The surface this binder covered was a patchwork of strands and loops, with a short stretch of helix, on a universal stress protein from Actinomycetes. It mixed exposed hydrophobic side chains with charged ones.

The target sequence: MTIVGVDTGSRSLREADHLIHDLVDRLRLPVVACTHLIRGARPHVAVSLEFDGPWSELVDFTAGVAVGADRSGPPDLSAAAVEALAQHRVSGRAVVFPGSGGLTGGVRVGDVLARSPITRFQVIGGPDQPGPDDVLDTRDHLRPEWQAGELVLAVTPAGPGRYAPFEVPNPTPCCADHD

The starting binder, a 64-residue minibinder: MTFEEAKRIGSKVLGKYGFSLSDDEYRYLVKKFEEEYPDVSDPEESAILFEDMVGDILDYRRNQ

The predicted pose of the binder on its target:
């Protein structure tokens, strides 16, 4: 099992997601992949990937990489890659995880719990918790987060017996309508 | 964006409509804000963007 941290200096979750998908496509293996907010003087987003196979040179010299004891790339990015590696499955935002490819469209809440590592929902903007027969409108964009050893999906009410992920794909303030 | 600033802004926006959020909800929103806007350092811009995020919650609540 290989765990690698990679930091290309992504300035947005969208950039980090694109990096994850590119790396996953090139690895051609089952992957668990997460984004990690790197705090400090220049806040940005690094990624971590876990897979059963060797790490190969999938990024160029401008990227920070950490795998096992090996470090490469510019010092600041390499240090952030070490942090992303250390935080894998501890904290961070999961982009690819077991069962994620099958959780598309509308799914029962009970099926999310049965078919993925998600163990809990955090409801934003409503008092109730989803029941197993409630429907999650995934919008094909599930980004649960590791919290205290659990994988938790933040959701918001979206009608009677319905929920949607709080995070939406491609949010932009002036052009981001709900439709 | 600090947790205390988020609570102050959110309670001002939501309180006008009789809604409130828990501390855990605000902790999530602050984390989400930092992930979405890692490049934003200006406090005034941060406050405006956070108000917009909170306003989206109102849209869902008012349509229920």

Every structure and every change in binding described here was predicted, and none was measured. The binder met the target mainly through its second and third helices and the loop between them. All substitutions were in the binder, and each mutant was built on the baseline, the best design up to that point.

## Mutant 1

Tyrosine in place of Glu36, with phenylalanine in place of Pro38, gave a predicted gain in affinity. Glu36, in helix 2, had held its negative charge near the target's Glu167. Tyrosine removed that likely repulsion, kept the contact with Leu13 and reached Pro171 and Thr172. In the loop, Pro38 had touched only the target's Pro43, whereas phenylalanine also lay against Arg11, Ser12, Leu37, His44 and Val45. Either ring could have helped, and both were carried forward as the new baseline.

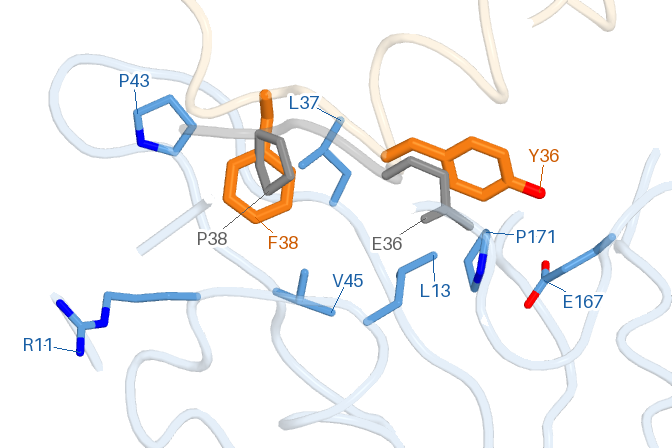
Tyr36 and Phe38 near the target's Leu13, Leu37, Pro43 and Glu167, with old side chains gray, new ones orange and target residues blue. Dashes in these pictures mark polar contacts in a single prediction; the text goes by what most predictions agree on, which may be fewer bonds.

## Mutant 2

With lysine in place of Met53 and leucine in place of Ile57, the binder was predicted to underperform the baseline. Both original helix 3 residues had rested on the target's Phe166, and Ile57 on Ile124 too. Lysine met Cys174 instead, and leucine only grazed Phe166, so poorer coverage of these hydrophobic residues may explain the loss.

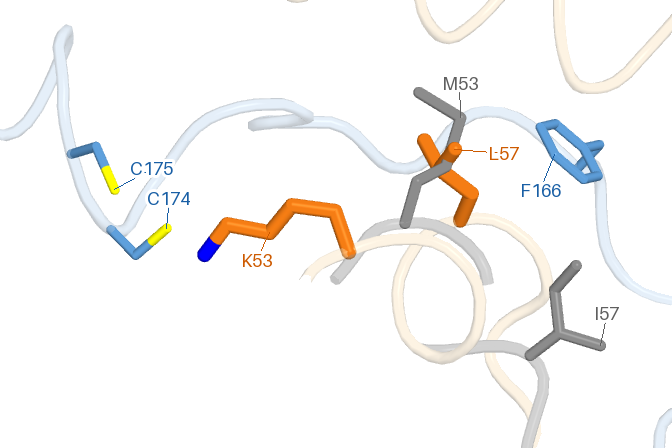
Lys53 and Leu57 near the target's Phe166 and Cys174, with the old binder overlaid on the new pose.

## Mutant 3

Proline in place of Phe38 and threonine in place of Val40 left the baseline with a large advantage in modelled binding. Proline kept part of the ring's footprint but lost the target's Ser12 and Val45, suggesting that it was too small for the site. Neither residue at loop position 40 made steady contact.

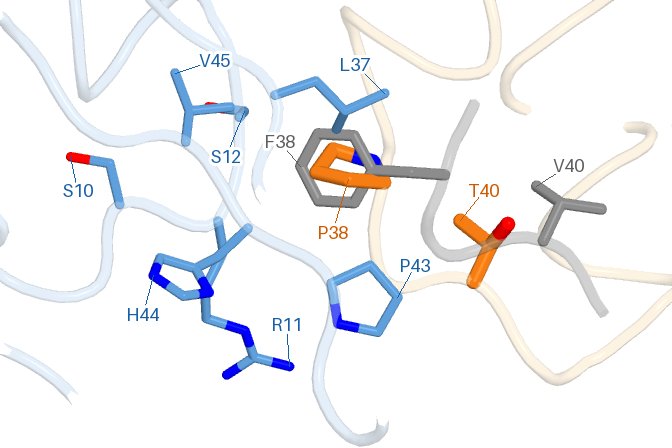
The mutant with Pro38 and Thr40, showing the target's Arg11, Ser12, Leu37 and Val45.

## Mutant 4

Proline in place of Phe38, now with leucine in place of Ile57, signalled a large loss of predicted affinity. The binder adopted a different pose, with proline touching only the target's Arg39. Leucine kept Phe166 but lost Ile124. The ring may have been anchoring the loop.

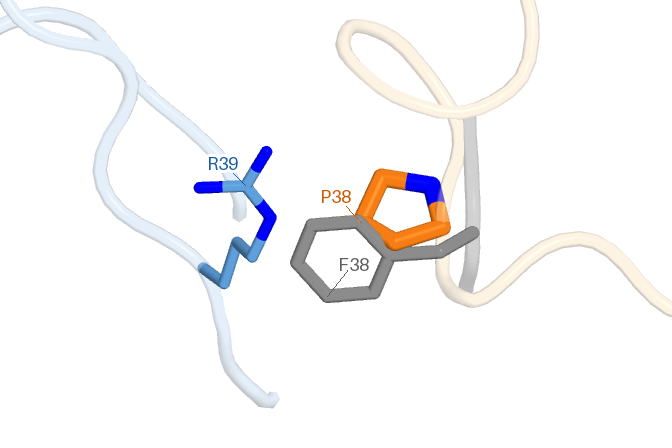
Pro38 beside the target's Arg39, with the old binder overlaid on the new pose.

## Mutant 5

Given leucine in place of Glu25 and lysine in place of Arg61, the binder fell far below the baseline in the predictions. Glu25 in helix 2 and Arg61 in helix 3 had each hydrogen-bonded to the backbone of the target's Gly125. Leucine lay against Gln122 and Ile124, but its side chain cannot form such a bond, and lysine only brushed other residues. Losing both bonds was a plausible cause.

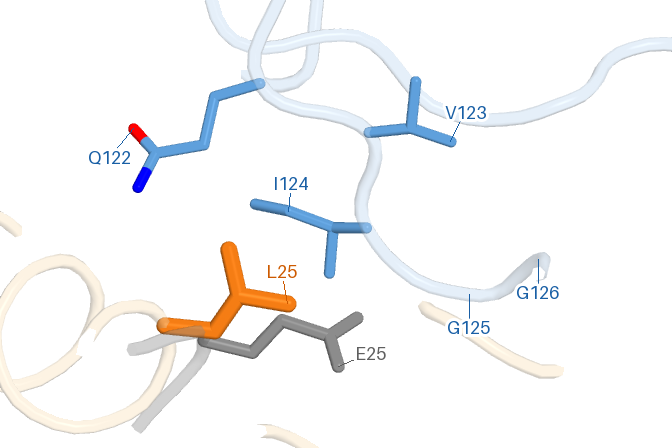
Leu25 alongside the target's Gln122 through Gly126.

## Mutant 6

For phenylalanine in place of Glu25 and methionine in place of Tyr37, computed binding strongly favored the baseline. Phenylalanine kept the contact with the target's Ile124 but gave up the Gly125 hydrogen bond. In the loop, methionine held on to Thr172 and added Pro173. Extra hydrophobic contact apparently did not make up for the missing bond.

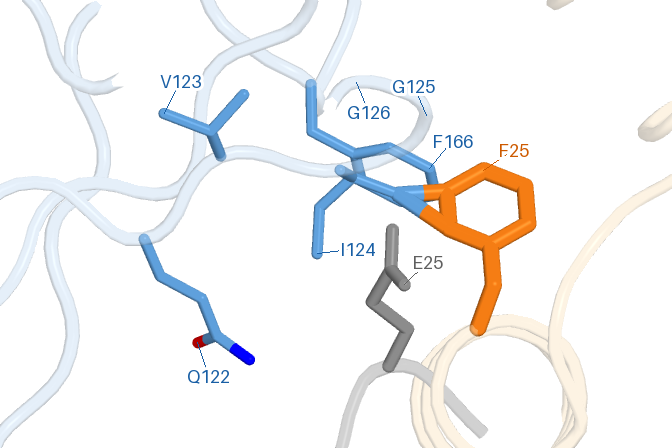
Phe25 near the target's Ile124, Gly125 and Phe166.

## Mutant 7

Serine in place of both Glu25 and Arg61 brought a predicted drop in affinity. Serine can hydrogen-bond, but it was probably too short here. Both bonds to the target's Gly125 disappeared, leaving only glancing contacts.

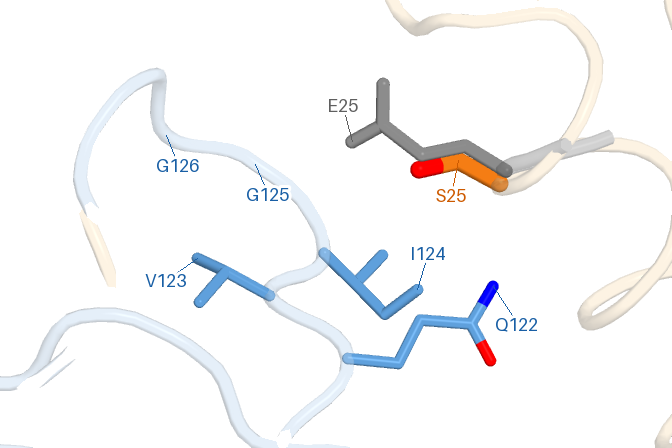
Ser25 facing the target's Gln122 through Gly126.

## Mutant 8

With tyrosine in place of Leu29 and serine in place of Lys32, both in helix 2, the binder was expected to do worse than the baseline. Tyrosine rested on the target's Phe166, as leucine had. Lys32, although near the like-charged Arg93, had formed salt bridges with Glu145 and Glu167, and serine made no steady contact. Those bridges likely mattered, though the pose also shifted, costing Glu25 its bond to Gly125 and Glu34 its bridge to Arg39.

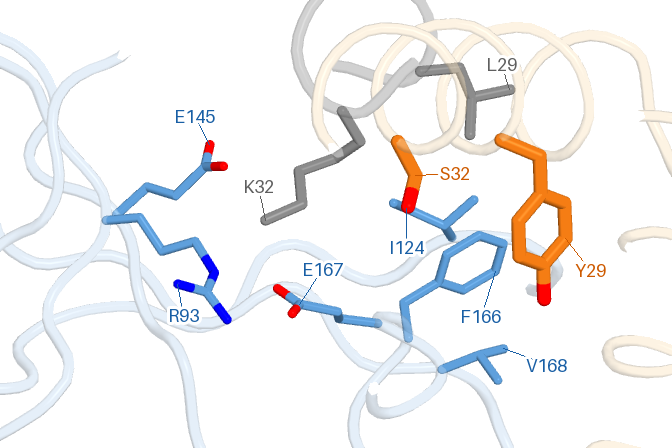
Tyr29 and Ser32 near the target's Glu145, Phe166 and Glu167.

## Mutant 9

Histidine in place of Tyr36 and valine in place of Ile57 put the baseline far ahead in predicted binding. Histidine retained the target's Leu13 and Glu167 but lost Pro171 and Thr172. Valine retained Phe166 but lost Ile124. Both smaller side chains covered less surface, and either could have been responsible.

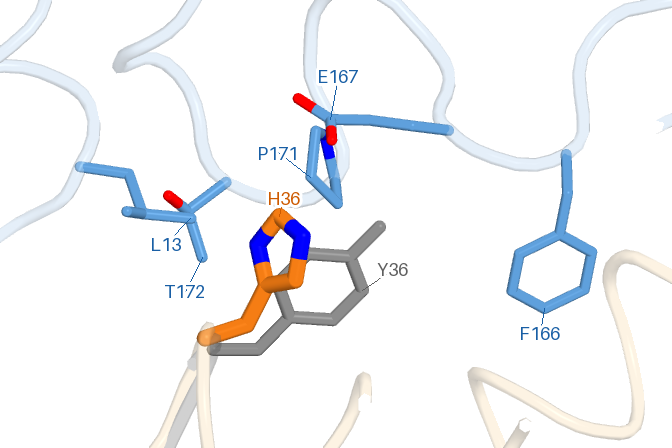
His36 near the target's Leu13, Glu167, Pro171 and Thr172.

## Mutant 10

Arginine in place of both Glu25 and Lys32 pointed to a steep fall in modelled affinity. Arg25 hydrogen-bonded to the backbone of the target's Val123 rather than Gly125. Arg32 kept the salt bridge to Glu145 and stayed near Arg93, but lost Glu167 and Phe166. Keeping a positive charge did not preserve lysine's fit.

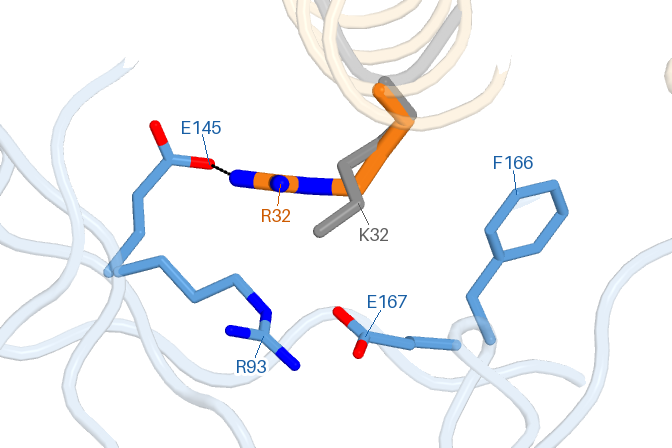
Arg32 among the target's Arg93, Glu145, Phe166 and Glu167.

## Mutant 11

With serine in place of Asp24 and phenylalanine in place of Glu51, the binder was predicted to outperform the baseline. Asp24, in helix 2, had bonded to the target's Gln122 through its backbone. Serine kept that bond and added one from its side chain. Position 51, in helix 3, made no steady contact before or after. The pose shifted, bringing Leu29 onto the target's Ile124 and moving Met53 from Phe166 to Pro171 and Pro173. The new bond may have helped, but its effect was not isolated. Both substitutions joined the baseline.

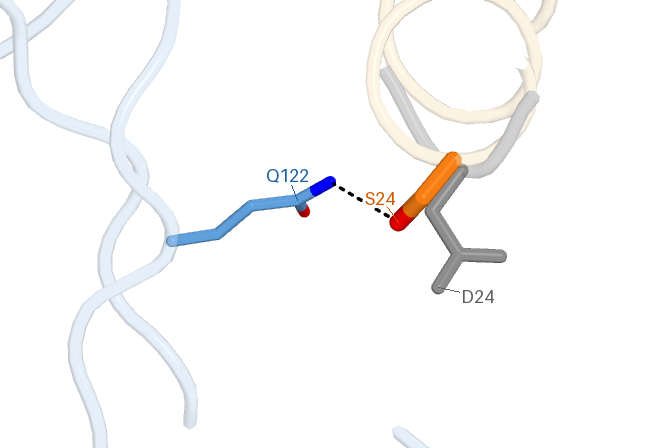
Ser24 beside the target's Gln122.

## Mutant 12

On this baseline, proline in place of Phe38 and leucine in place of Ile57 lost the predicted comparison by a wide margin. As in mutant 4, the pose changed and proline touched only the target's Arg39. Position 57 made only light contact before and after, so suspicion fell mainly on the missing ring.

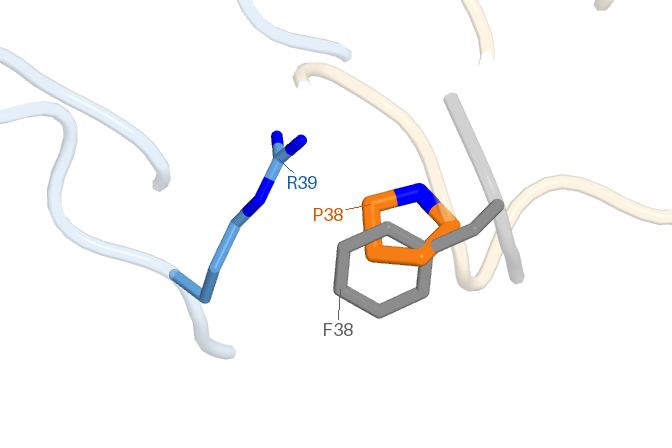
Pro38 and the target's Arg39, with the old binder superimposed on the new pose.

## Mutant 13

Alanine in place of Gly15 and arginine in place of Asp56 suggested a loss of affinity in the model. Position 15, in helix 1, had no steady target contact either way. In helix 3, Asp56 had brushed the target's Pro173 and His178, while arginine settled against Val168. The pose shifted, and Ser24 lost its bonds to Gln122, which may have outweighed the new contact.

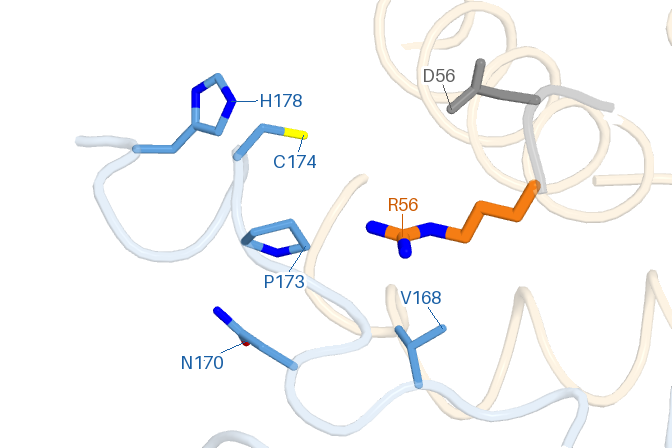
Arg56 near the target's Val168, Pro173 and His178.

## Mutant 14

With leucine in place of Ala47 and lysine in place of Met53, predicted binding was about level with the baseline. Position 47, in helix 3, made no steady contact. Methionine had lain against the target's Pro171, Thr172 and Pro173, a stretch that lysine only skimmed. Ser24 lost its Gln122 bonds, while Tyr36 gained a hydrogen bond to Glu167. These changes may have cancelled out, and the baseline stayed.

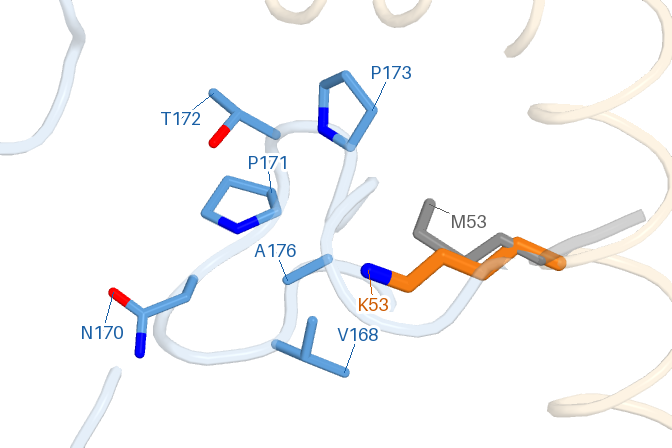
Lys53 near the target's Val168, Pro171, Thr172 and Pro173.

## Mutant 15

Isoleucine in place of Val13 and leucine in place of Ile57 left the computed advantage with the baseline. The binder's position 13, in helix 1, made no steady contact. Leu57 traded light contacts for a firmer one with the target's Ile124, but the pose shifted, taking Leu29 off Ile124 and Ser24 off Gln122. The local gain apparently cost more elsewhere.

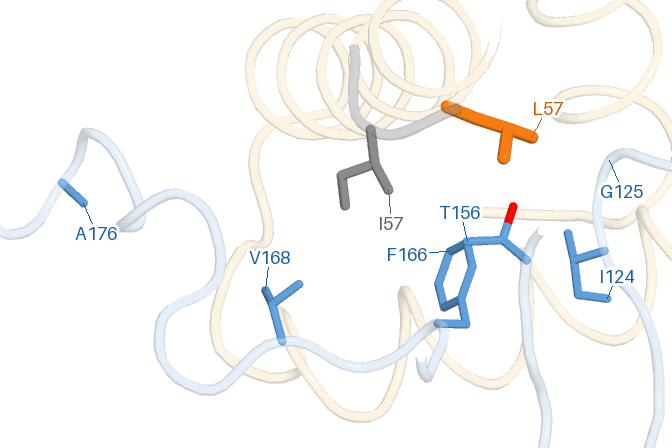
Leu57 near the target's Ile124, Phe166 and Val168.

## Mutant 16

Proline in place of Phe38, with leucine in place of Ala47, produced a large predicted loss of affinity. Proline touched only the target's Pro43, and position 47 again made no steady contact. Since Leu47 had also appeared in the neutral mutant 14, removing the ring was the likelier cause.

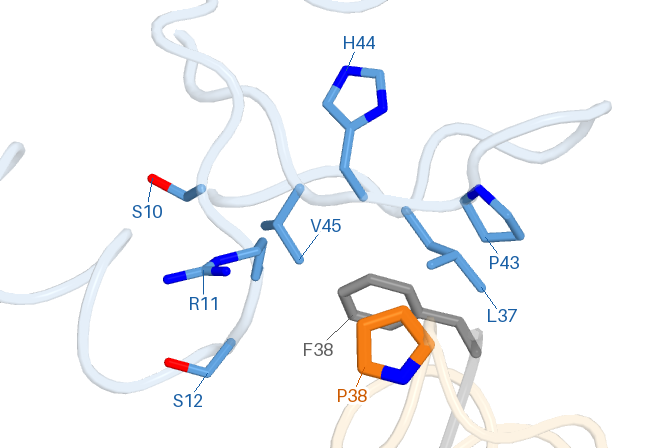
Pro38 near the target's Arg11, Leu37, Pro43 and Val45.

## What the target asked for

The best design was mutant 11, carrying Ser24, Tyr36, Phe38 and Phe51. It was predicted to bind far better than the start, with a confidently modelled interface.

Its sequence: MTFEEAKRIGSKVLGKYGFSLSDSEYRYLVKKFEEYYFDVSDPEESAILFFDMVGDILDYRRNQ

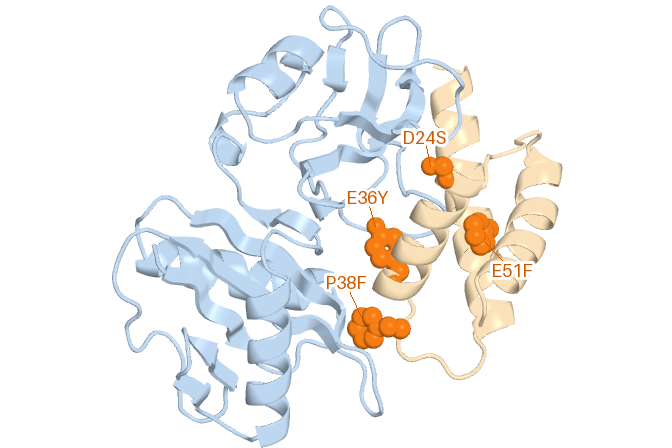
The final complex, with the target pale blue, the binder pale orange and side chains that differ from the start as orange spheres.

The predictions most consistently favored phenylalanine at binder position 38, covering the patch around the target's Leu37, Pro43 and Val45. They also favored tyrosine at 36, against Leu13 and Pro171. In the final model, the binder's Tyr28, Leu29, Val54 and Leu58 together covered the target's hydrophobic Ile124 and Phe166.

Around these contacts, the predictions favored polar side chains of the right length and shape: serine at 24 for the target's Gln122, glutamate at 25 for the Gly125 backbone, and lysine at 32 for Glu145 and Glu167. Arg61 was also retained, ending up bonded to Thr156 and the Pro165 backbone.

Substitutions always came in pairs, so individual verdicts remained inferences. With that caution, the predictions favored avoiding proline at 38, replacements for Glu25 or Lys32, and even conservative swaps of Ile57 for leucine or valine.